# Reading the interface between a minibinder and a tail protein

Target, a tail protein or possibly one domain of it: MELNASPENTVVLETPIKRGDSEIREVQVTKPNAGSLRGIGLAALANADVDALITILPRVTYPNLTKEECVRLELPDLIALAGQVIGFLSPKSAE

Starting design, a minibinder of 94 residues: SEAERRRRDRAMLRELRRLTRSREFRAVVKALADEDGAAIRRAFRRLLATMSPALRREAERLHNEAYAHLSYSERVFMVLVHLEGRKNQLERLQ

Modelled complex:
């Protein structure tokens, strides 16, 4: 019996990130808080500004990605990770 | 009613899952990565054409109004990110 659900807010990377002899294949995104948002303009982040995304992703990813790893993300993976972050920040939009 | 809202959300989530996995979505991402403006325009138009009328209207509003201050390619990028974000938001409500 499979008791594990897929980890919430997890992105399966299309291009795994290499770290020595290992690699990161899955990245969990946690809900941002005041600490992780420090120094980041909310408007820039809400508009998916790439510099803002590269700044926040190291703070809200598990395992924590480095800024360099974020800069080198292939576009499909960047969009998926950004989607997780934006999904936490968007007000309920069922309207 | 609550039942109607749940049906709409489920339908939207099903559409967003199909859309974000679609060939059309991947074509937009590739065109963006290639920084090929003509390909971006063509691919985005094709992607919009696969959307339900309600979703297309939302995507066009974002592109033409909310992101009017950005370049065309930046607007397209933002729309893709918001489609993923909307999908993730609805998945969390499951």
């Amino acid at each position: 019996m499979e008791l594990n659900a897929s980890p919430e807010n997890t992105v399966v990377l299309e291009t795994p990130i290499k770290r020595g002899d290992s690699e990161i294949r899955e990245v969990q995104v946690t809900k941002p808080n005041a600490g992780s948002l420090r120094g980041i303009g909310l408007a820039a982040l809400a508009n998916a500004d790439v510099d803002a995304l590269i700044t926040i992703l190291p703070r809200v990813t598990y395992p924590n990605l480095t800024k360099e790893e974020c800069v080198r993300l292939e576009l499909p993976d960047l969009i998926a990770l950004a989607g997780q972050v934006i999904g936490f920040l968007s007000p309920k939009s069922a309207e | 009613s609550e039942a109607e809202r749940r049906r709409r959300d489920r339908a939207m989530l099903r559409e967003l899952r199909r859309l974000t996995r679609s060939r059309e979505f991947r074509a937009v991402v590739k065109a963006l990565a290639d920084e090929d403006g003509a390909a971006i325009r063509r691919a985005f138009r094709r992607l919009l054409a696969t959307m339900s009328p309600a979703l297309r209207r939302e995507a066009e509003r974002l592109h033409n109004e909310a992101y009017a201050h950005l370049s065309y390619s930046e607007r397209v990028f933002m729309v893709l990110v918001h489609l993923e974000g909307r999908k993730n938001q609805l998945e969390r409500l499951q």

The site is a mostly helical surface of the target, with a hydrophobic patch formed by Val50, Leu75, Leu78 and Ile79. In the starting design, Phe77, Leu80 and Val81 of binder helix 5 lie against this patch, joined by Val29 and Leu32 of helix 2. Binder Met78 rests beside it on target Asn47 and Ala48. Farther along helix 5, Asn88, Gln89 and Arg92 hydrogen-bond to a more polar region that includes target Asn9, Gln84 and exposed backbone.

All structures here are computed rather than measured, so read every effect on binding as a prediction. Each design adds one mutation to the baseline, meaning the best design so far.

## Helix 5 and neighboring helix 4

Design 1. Binder Gly85 faces target Gly83 and Gly87. What follows from mutating Gly85 to Tyr?

Result: The modelled interaction gets much weaker, and the baseline stands. Glycine only grazes the target, whereas tyrosine presses on target Gly87 and Ser90. Elsewhere, binder Val29 loses target Ile79 and binder Leu32 loses target Leu75. The ring probably needs more room than this spot offers and shifts the binder.

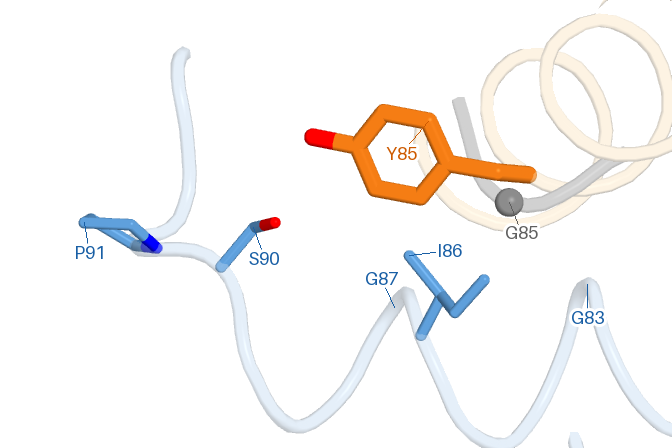
Gly85 to Tyr, with the old residue in gray, the new one in orange, and target Gly83, Ile86, Gly87, Ser90 and Pro91 in blue. These views use one predicted model apiece and draw its polar contacts as dashes; the text counts only contacts that most of the models share.

Design 2. Near the end of helix 5, what does binder Arg92 to Trp do?

Result: It is predicted to weaken binding greatly, so arginine stays. Arginine hydrogen-bonds to target Asn9 and Gln84 and to the backbone of Gln84 and Gly87, while leaning on target Phe88. Tryptophan lies against Asn9 and Phe88 but makes none of those bonds, and the salt bridge from binder Arg26 to target Glu14 also goes. Aromatic bulk seems a poor substitute for the polar network.

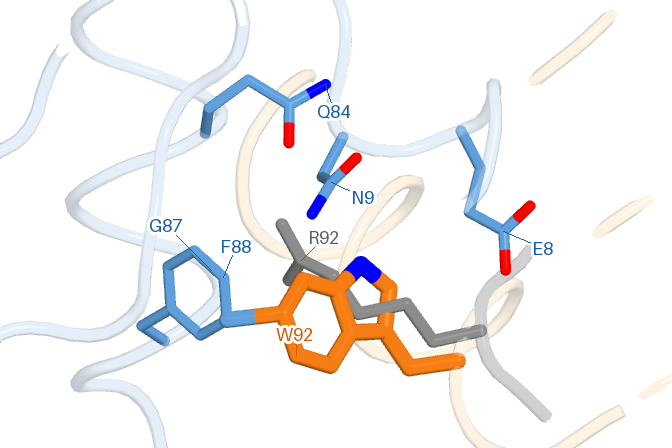
Arg92 to Trp, with target Glu8, Asn9, Gln84, Gly87 and Phe88.

Design 3. In binder helix 4, Tyr67 to Phe removes a hydroxyl group. What is the effect?

Result: The mutation is computed to be favorable and joins the baseline. Tyrosine brushes target Asn47, while phenylalanine has no lasting contact with the target in this design. The contacts do not explain the gain.

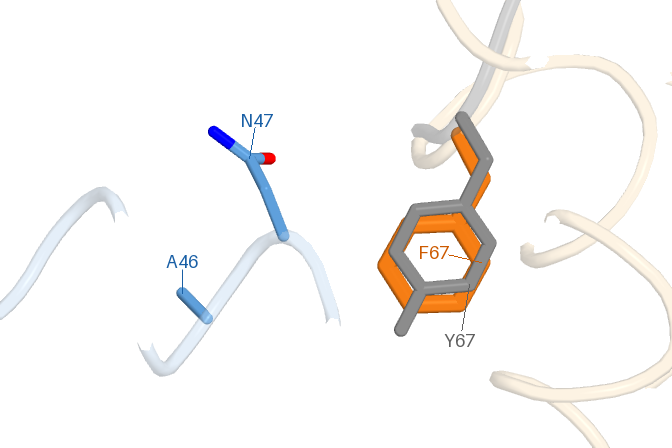
Tyr67 to Phe, shown with target Ala46 and Asn47.

Design 4. Back on helix 5, how does binder Glu91 to Ala fare?

Result: The modelled interaction gets stronger, and Ala91 is carried forward with Phe67. Glutamate has no stable partner on the target, while alanine just reaches target Glu8. Removing a negative charge near that acidic residue may relieve repulsion.

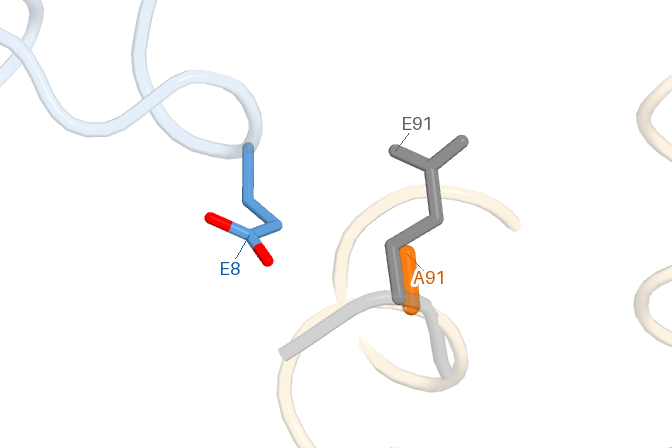
Glu91 to Ala, near target Glu8.

Design 5. Binder Glu84 lies near target Ile79. What happens on mutating Glu84 to Ile?

Result: The change is computed to be unfavorable and is dropped. Isoleucine packs against target Ile79 and Gly83, which glutamate only skims. However, binder Val29, Phe77 and Val81 lose their respective contacts with target Leu75, Val50 and Ala48. The branched side chain may gain local packing at the expense of the wider fit.

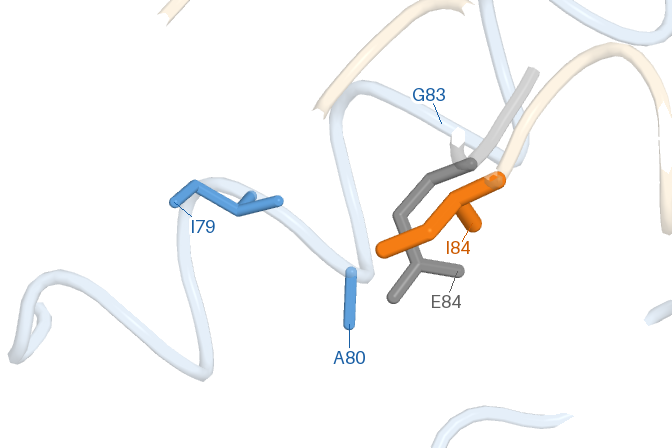
Glu84 to Ile, beside target Ile79, Ala80 and Gly83.

Design 6. Binder Arg92 to Lys keeps the positive charge. How does it compare with the baseline?

Result: Predicted binding weakens, and Arg92 remains. Lysine keeps the hydrogen bond to target Gln84 and the contact with Phe88, but loses the bond to target Asn9. Together with the tryptophan design, this suggests that the position depends on arginine's broad guanidinium group, which can bond to several partners at once.

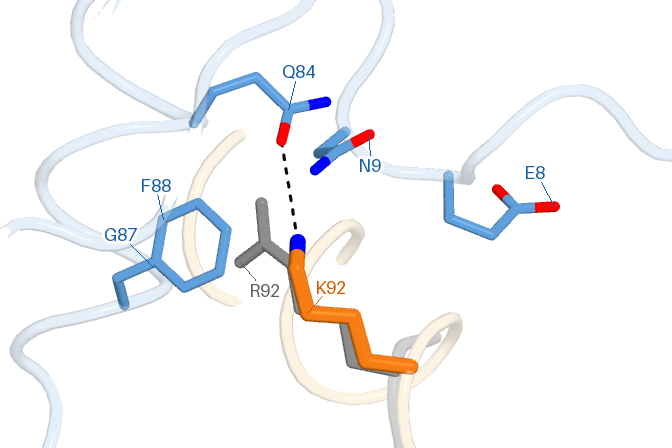
Arg92 to Lys, among target residues including Asn9, Gln84 and Phe88.

Design 7. Binder Asn88 to Gln lengthens an amide side chain by one carbon. What follows?

Result: The modelled interaction gets weaker, so Asn88 stays. Asparagine hydrogen-bonds to the backbone of target Gly83 and rests on Gln84. Glutamine still rests there, but trades the Gly83 bond for bonds to target Asn9, Gln84 and the Glu8 backbone. The original bond may matter more, or glutamine may compete with binder Arg92 for partners.

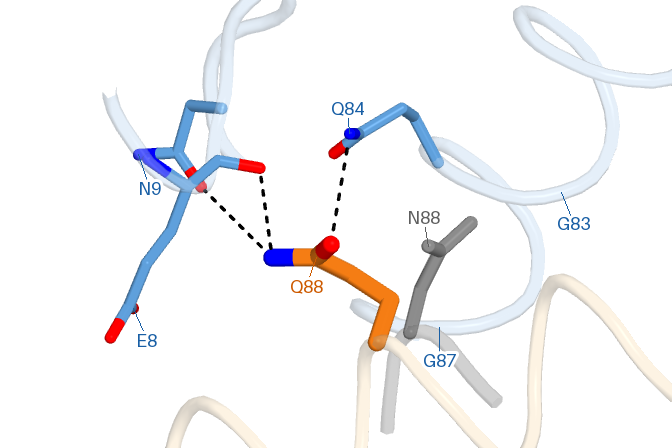
Asn88 to Gln, with target Glu8, Asn9, Gly83, Gln84 and Gly87.

## Helix 2 and the ends of the binder

Design 8. What does a negative charge do on binder helix 2, through Ala33 to Glu?

Result: Predicted binding is about the same, and the baseline stands. Both residues touch target Leu75, but glutamate also comes close to the like charge of target Glu74. Any repulsion appears to be small or offset.

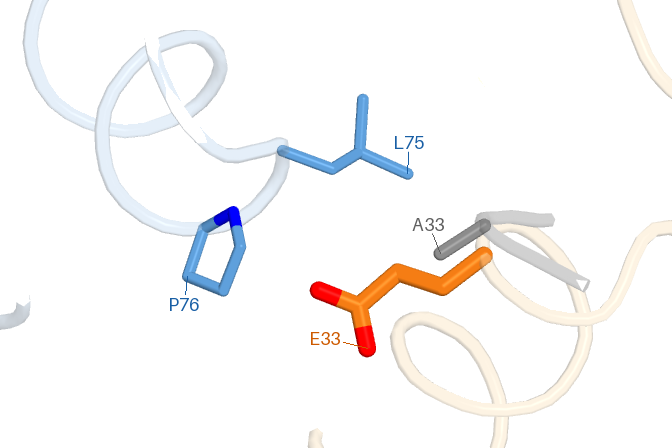
Ala33 to Glu, next to target Leu75 and Pro76.

Design 9. On binder helix 1, what is the effect of Arg5 to Tyr?

Result: The mutation is computed to be neutral and is not kept. Neither side chain holds a steady contact with the target in this comparison, which may be why such different chemistry is tolerated.

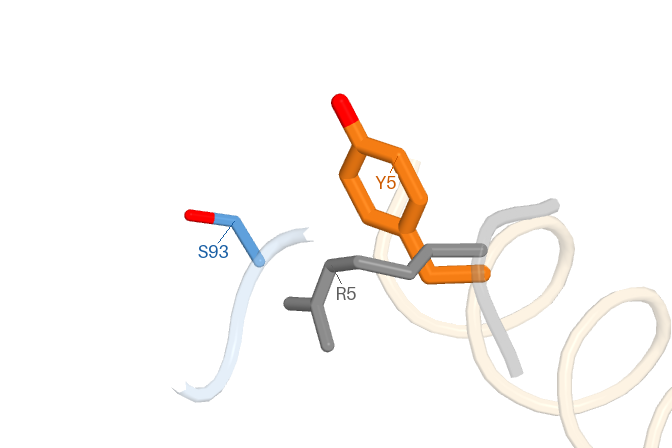
Arg5 to Tyr, shown with target Ser93.

Design 10. At the binder's other end, how does Leu93 to Arg fare?

Result: The modelled interaction hardly changes, so leucine stays. Leucine lies against target Lys92, whereas arginine contacts target Glu95 and forms a salt bridge with it. An ion pair between chain ends may gain little, because water competes for both charges.

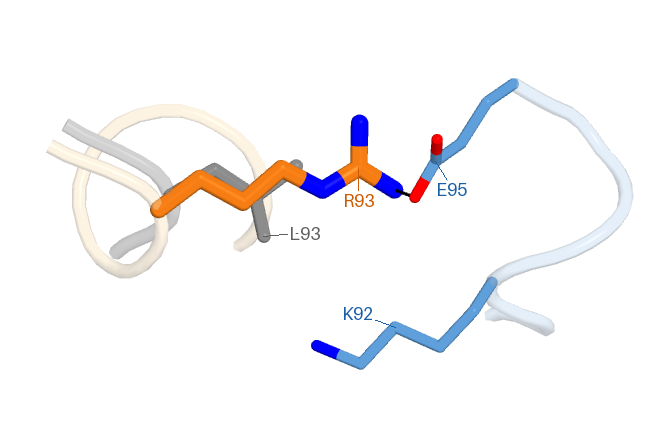
Leu93 to Arg, with target Lys92 and Glu95.

## Along the face of helix 5

Design 11. Binder Met78 sits opposite target Asn47 and Ala48. What comes of Met78 to Ala?

Result: This is predicted to strengthen binding greatly, and Ala78 joins Phe67 and Ala91 in the baseline. Methionine packs against both target residues, while alanine touches them only lightly. Binder His69 now hydrogen-bonds to target Asn47, and binder Phe77 extends its contacts to target Ala48 and Leu53, although binder Leu32 eases off target Leu75. The long methionine probably acts as a spacer, and removing it lets its neighbors settle in.

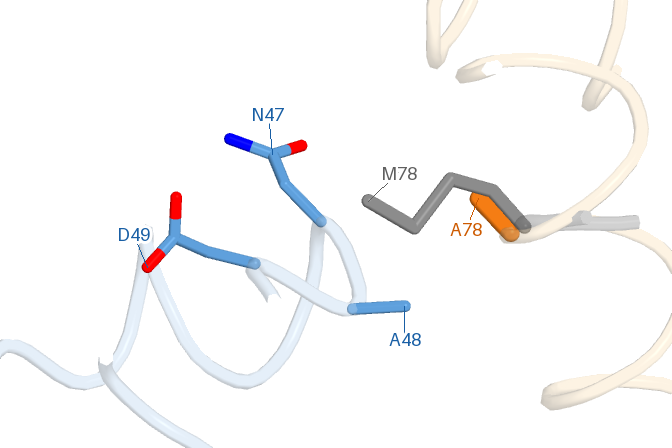
Met78 to Ala, facing target Asn47, Ala48 and Asp49.

Design 12. What happens when binder position 91 grows again, with Ala91 to Leu?

Result: Computed binding stays level, and alanine is retained. Alanine has no persistent target contact in this baseline, and leucine merely grazes target Glu8. This fits the idea that losing the negative charge matters more here than size.

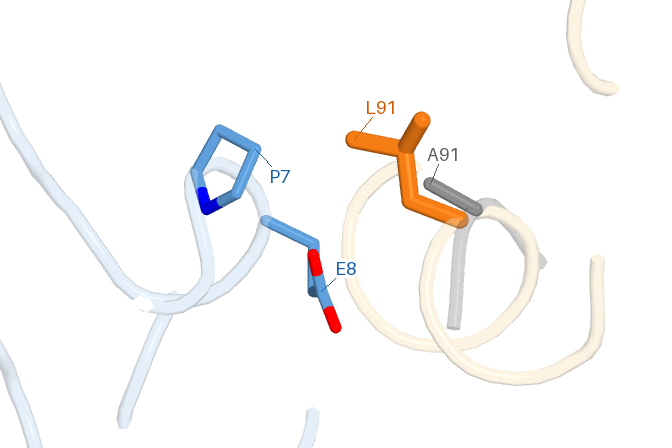
Ala91 to Leu, near target Pro7 and Glu8.

Design 13. Binder Gly85 to Ala adds a methyl group. How does the interface respond?

Result: The modelled interaction is about as strong as before, so Gly85 stays. Alanine firms up glycine's faint contacts with target Gly83 and Ile86. In exchange, binder Val81 and His82 lose Ile86, and binder Gln89 loses its bond to the target Pro91 backbone. There seems to be room for a methyl group, though not for a tyrosine ring.

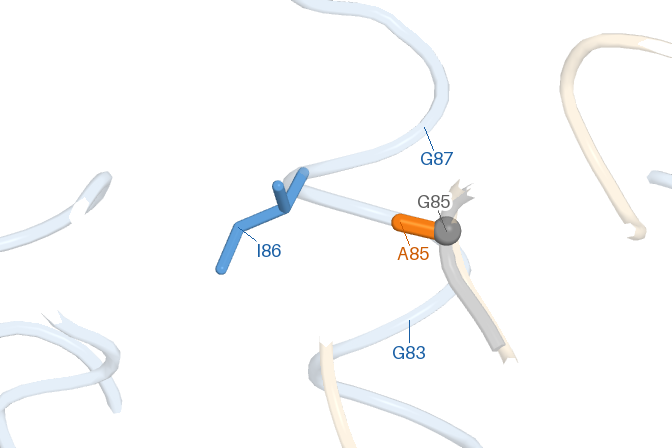
Gly85 to Ala, opposite target Gly83, Ile86 and Gly87.

Design 14. One helical turn along, what does binder Gln89 to Phe do?

Result: It leaves predicted binding essentially unchanged and is not adopted. Glutamine contacts target Gly87 and hydrogen-bonds to the backbone of Ser90 and Pro91, while phenylalanine simply lies on Ser90. Those bonds may contribute little, or the new packing may compensate.

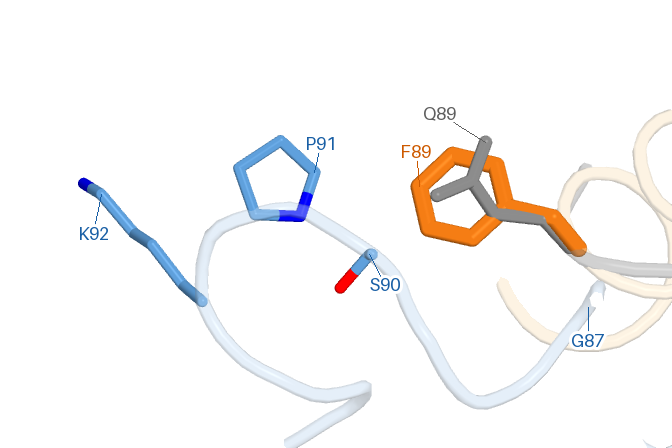
Gln89 to Phe, with target Gly87, Ser90, Pro91 and Lys92.

Design 15. Binder Asn88 to Thr exchanges an amide for a hydroxyl. What is the outcome?

Result: The exchange is computed to be neutral, and the baseline holds. Like asparagine, threonine bonds to the target Gly83 backbone and rests on Gln84. Since glutamine loses that bond and fares worse, a short hydrogen-bond donor appears to suit this position.

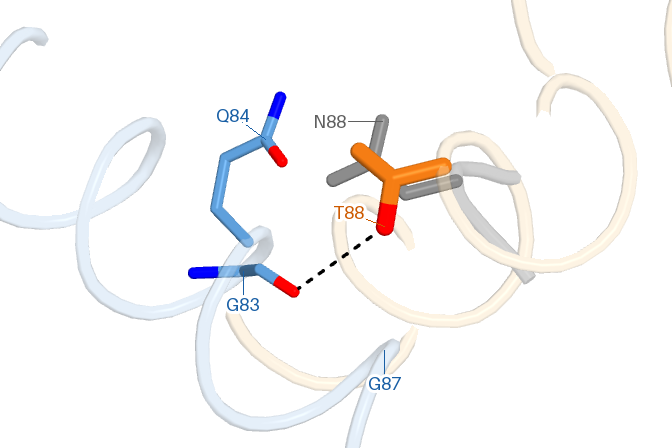
Asn88 to Thr, beside target Gly83, Gln84 and Gly87.

Design 16. How does an aromatic ring fare at the tip of helix 5, with binder Leu93 to Phe?

Result: Little changes in the modelled interaction, and Leu93 remains. Either side chain lies against target Lys92. With arginine also tolerated, this position looks permissive.

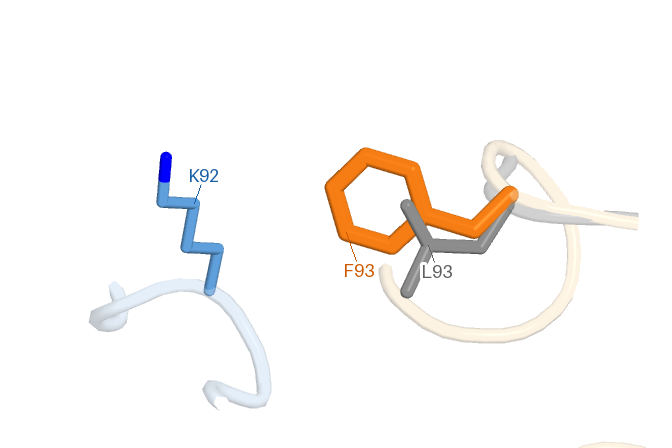
Leu93 to Phe, next to target Lys92.

## The patch around target Leu75

Design 17. Binder Phe77 points into the hydrophobic patch. What follows from Phe77 to Leu?

Result: Predicted binding is roughly equal, and phenylalanine stays. The ring contacts target Ala48, Val50, Leu53, Leu75, Leu78 and Ile79, of which leucine keeps only Ile79. Meanwhile, binder Leu70 gains target Asn47, and binder Arg92 bonds to the target Gln84 backbone. These may compensate, but the contacts do not fully explain why so much lost packing costs so little.

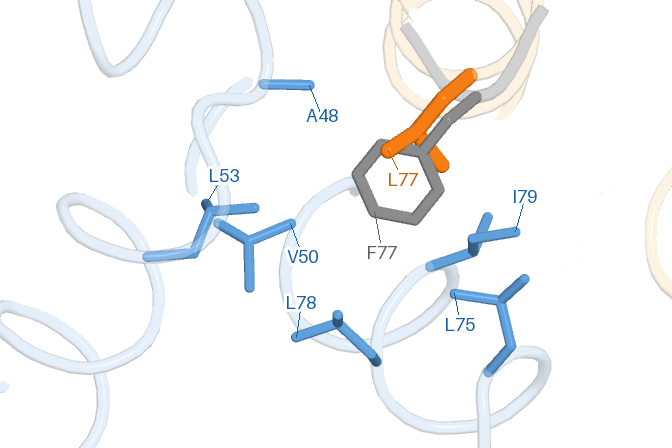
Phe77 to Leu, with target Ala48, Val50, Leu53, Leu75, Leu78 and Ile79.

Design 18. On binder helix 2, Leu32 to Gly removes a side chain altogether. What is the effect?

Result: The modelled interaction holds steady, and the mutation is not carried forward. In this baseline leucine only brushes target Leu75, as does glycine, so there is probably little contact to lose.

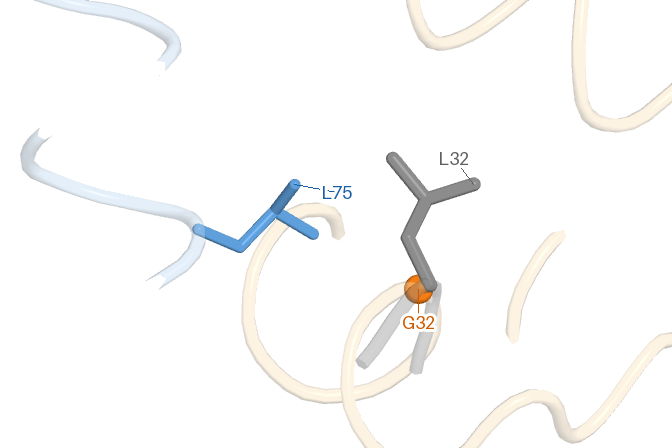
Leu32 to Gly, near target Leu75.

Design 19. At the adjacent binder position, what does Ala33 to Met do?

Result: It makes no clear difference to predicted binding, so Ala33 stays. Methionine turns a slight touch on target Leu75 into packing, and binder Leu32 also closes on that residue. Extra coverage of Leu75 from helix 2 apparently adds little.

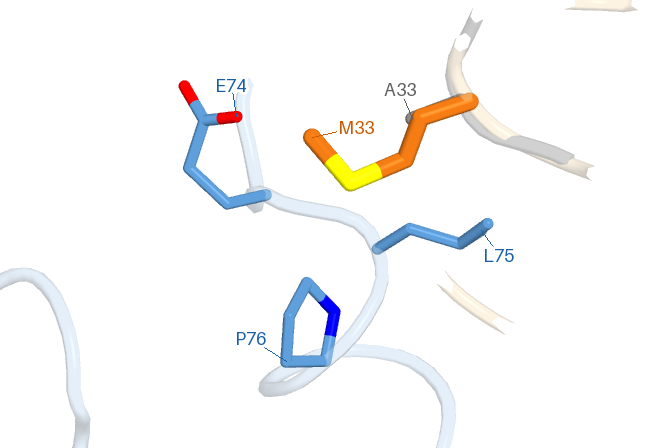
Ala33 to Met, beside target Glu74, Leu75 and Pro76.

## The whole interface

The best design overall has this sequence: SEAERRRRDRAMLRELRRLTRSREFRAVVKALADEDGAAIRRAFRRLLATMSPALRREAERLHNEAFAHLSYSERVFAVLVHLEGRKNQLARLQ

It carries Tyr67 to Phe, Met78 to Ala and Glu91 to Ala. Its modelled interaction is much stronger than that of the starting design, and its interface is predicted with confidence. In this complex, binder Phe67 joins His69 at target Asn47, and binder Arg5 forms a salt bridge with target Glu95.

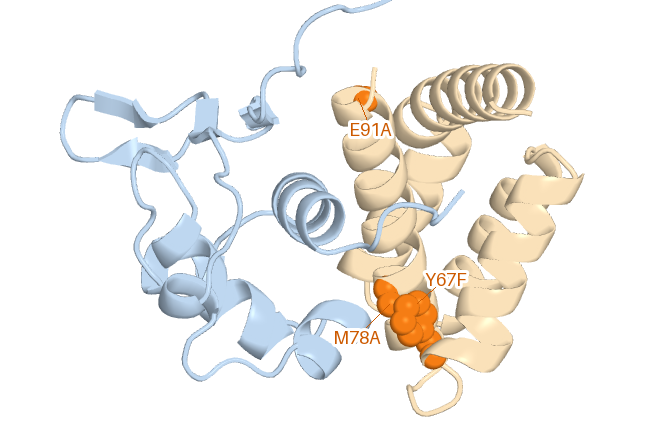
The final complex, with the target in pale blue, the binder in pale orange and the side chains that differ from the start as orange spheres.

The predictions favor a binder that covers the target's hydrophobic patch with nonpolar side chains, here Val29, Phe77, Leu80 and Val81. Leucine also serves at 77, while the case for the others rests on contacts alone. At the polar end, they favor arginine at binder position 92 to reach target Asn9 and Gln84, and a short donor, Asn or Thr, at 88 for the target Gly83 backbone.

Small residues are favored where helix 5 passes close to the target, with Ala at 78 and Gly or Ala at 85. So are an uncharged residue at 91 and Phe over Tyr at 67. Binder positions 5, 32, 33, 89 and 93 tolerate the mutations tried without a clear gain. The predictions argue against bulk at 78 or 85, isoleucine at 84, the longer glutamine at 88, glutamate at 91, and lysine or tryptophan in place of Arg92.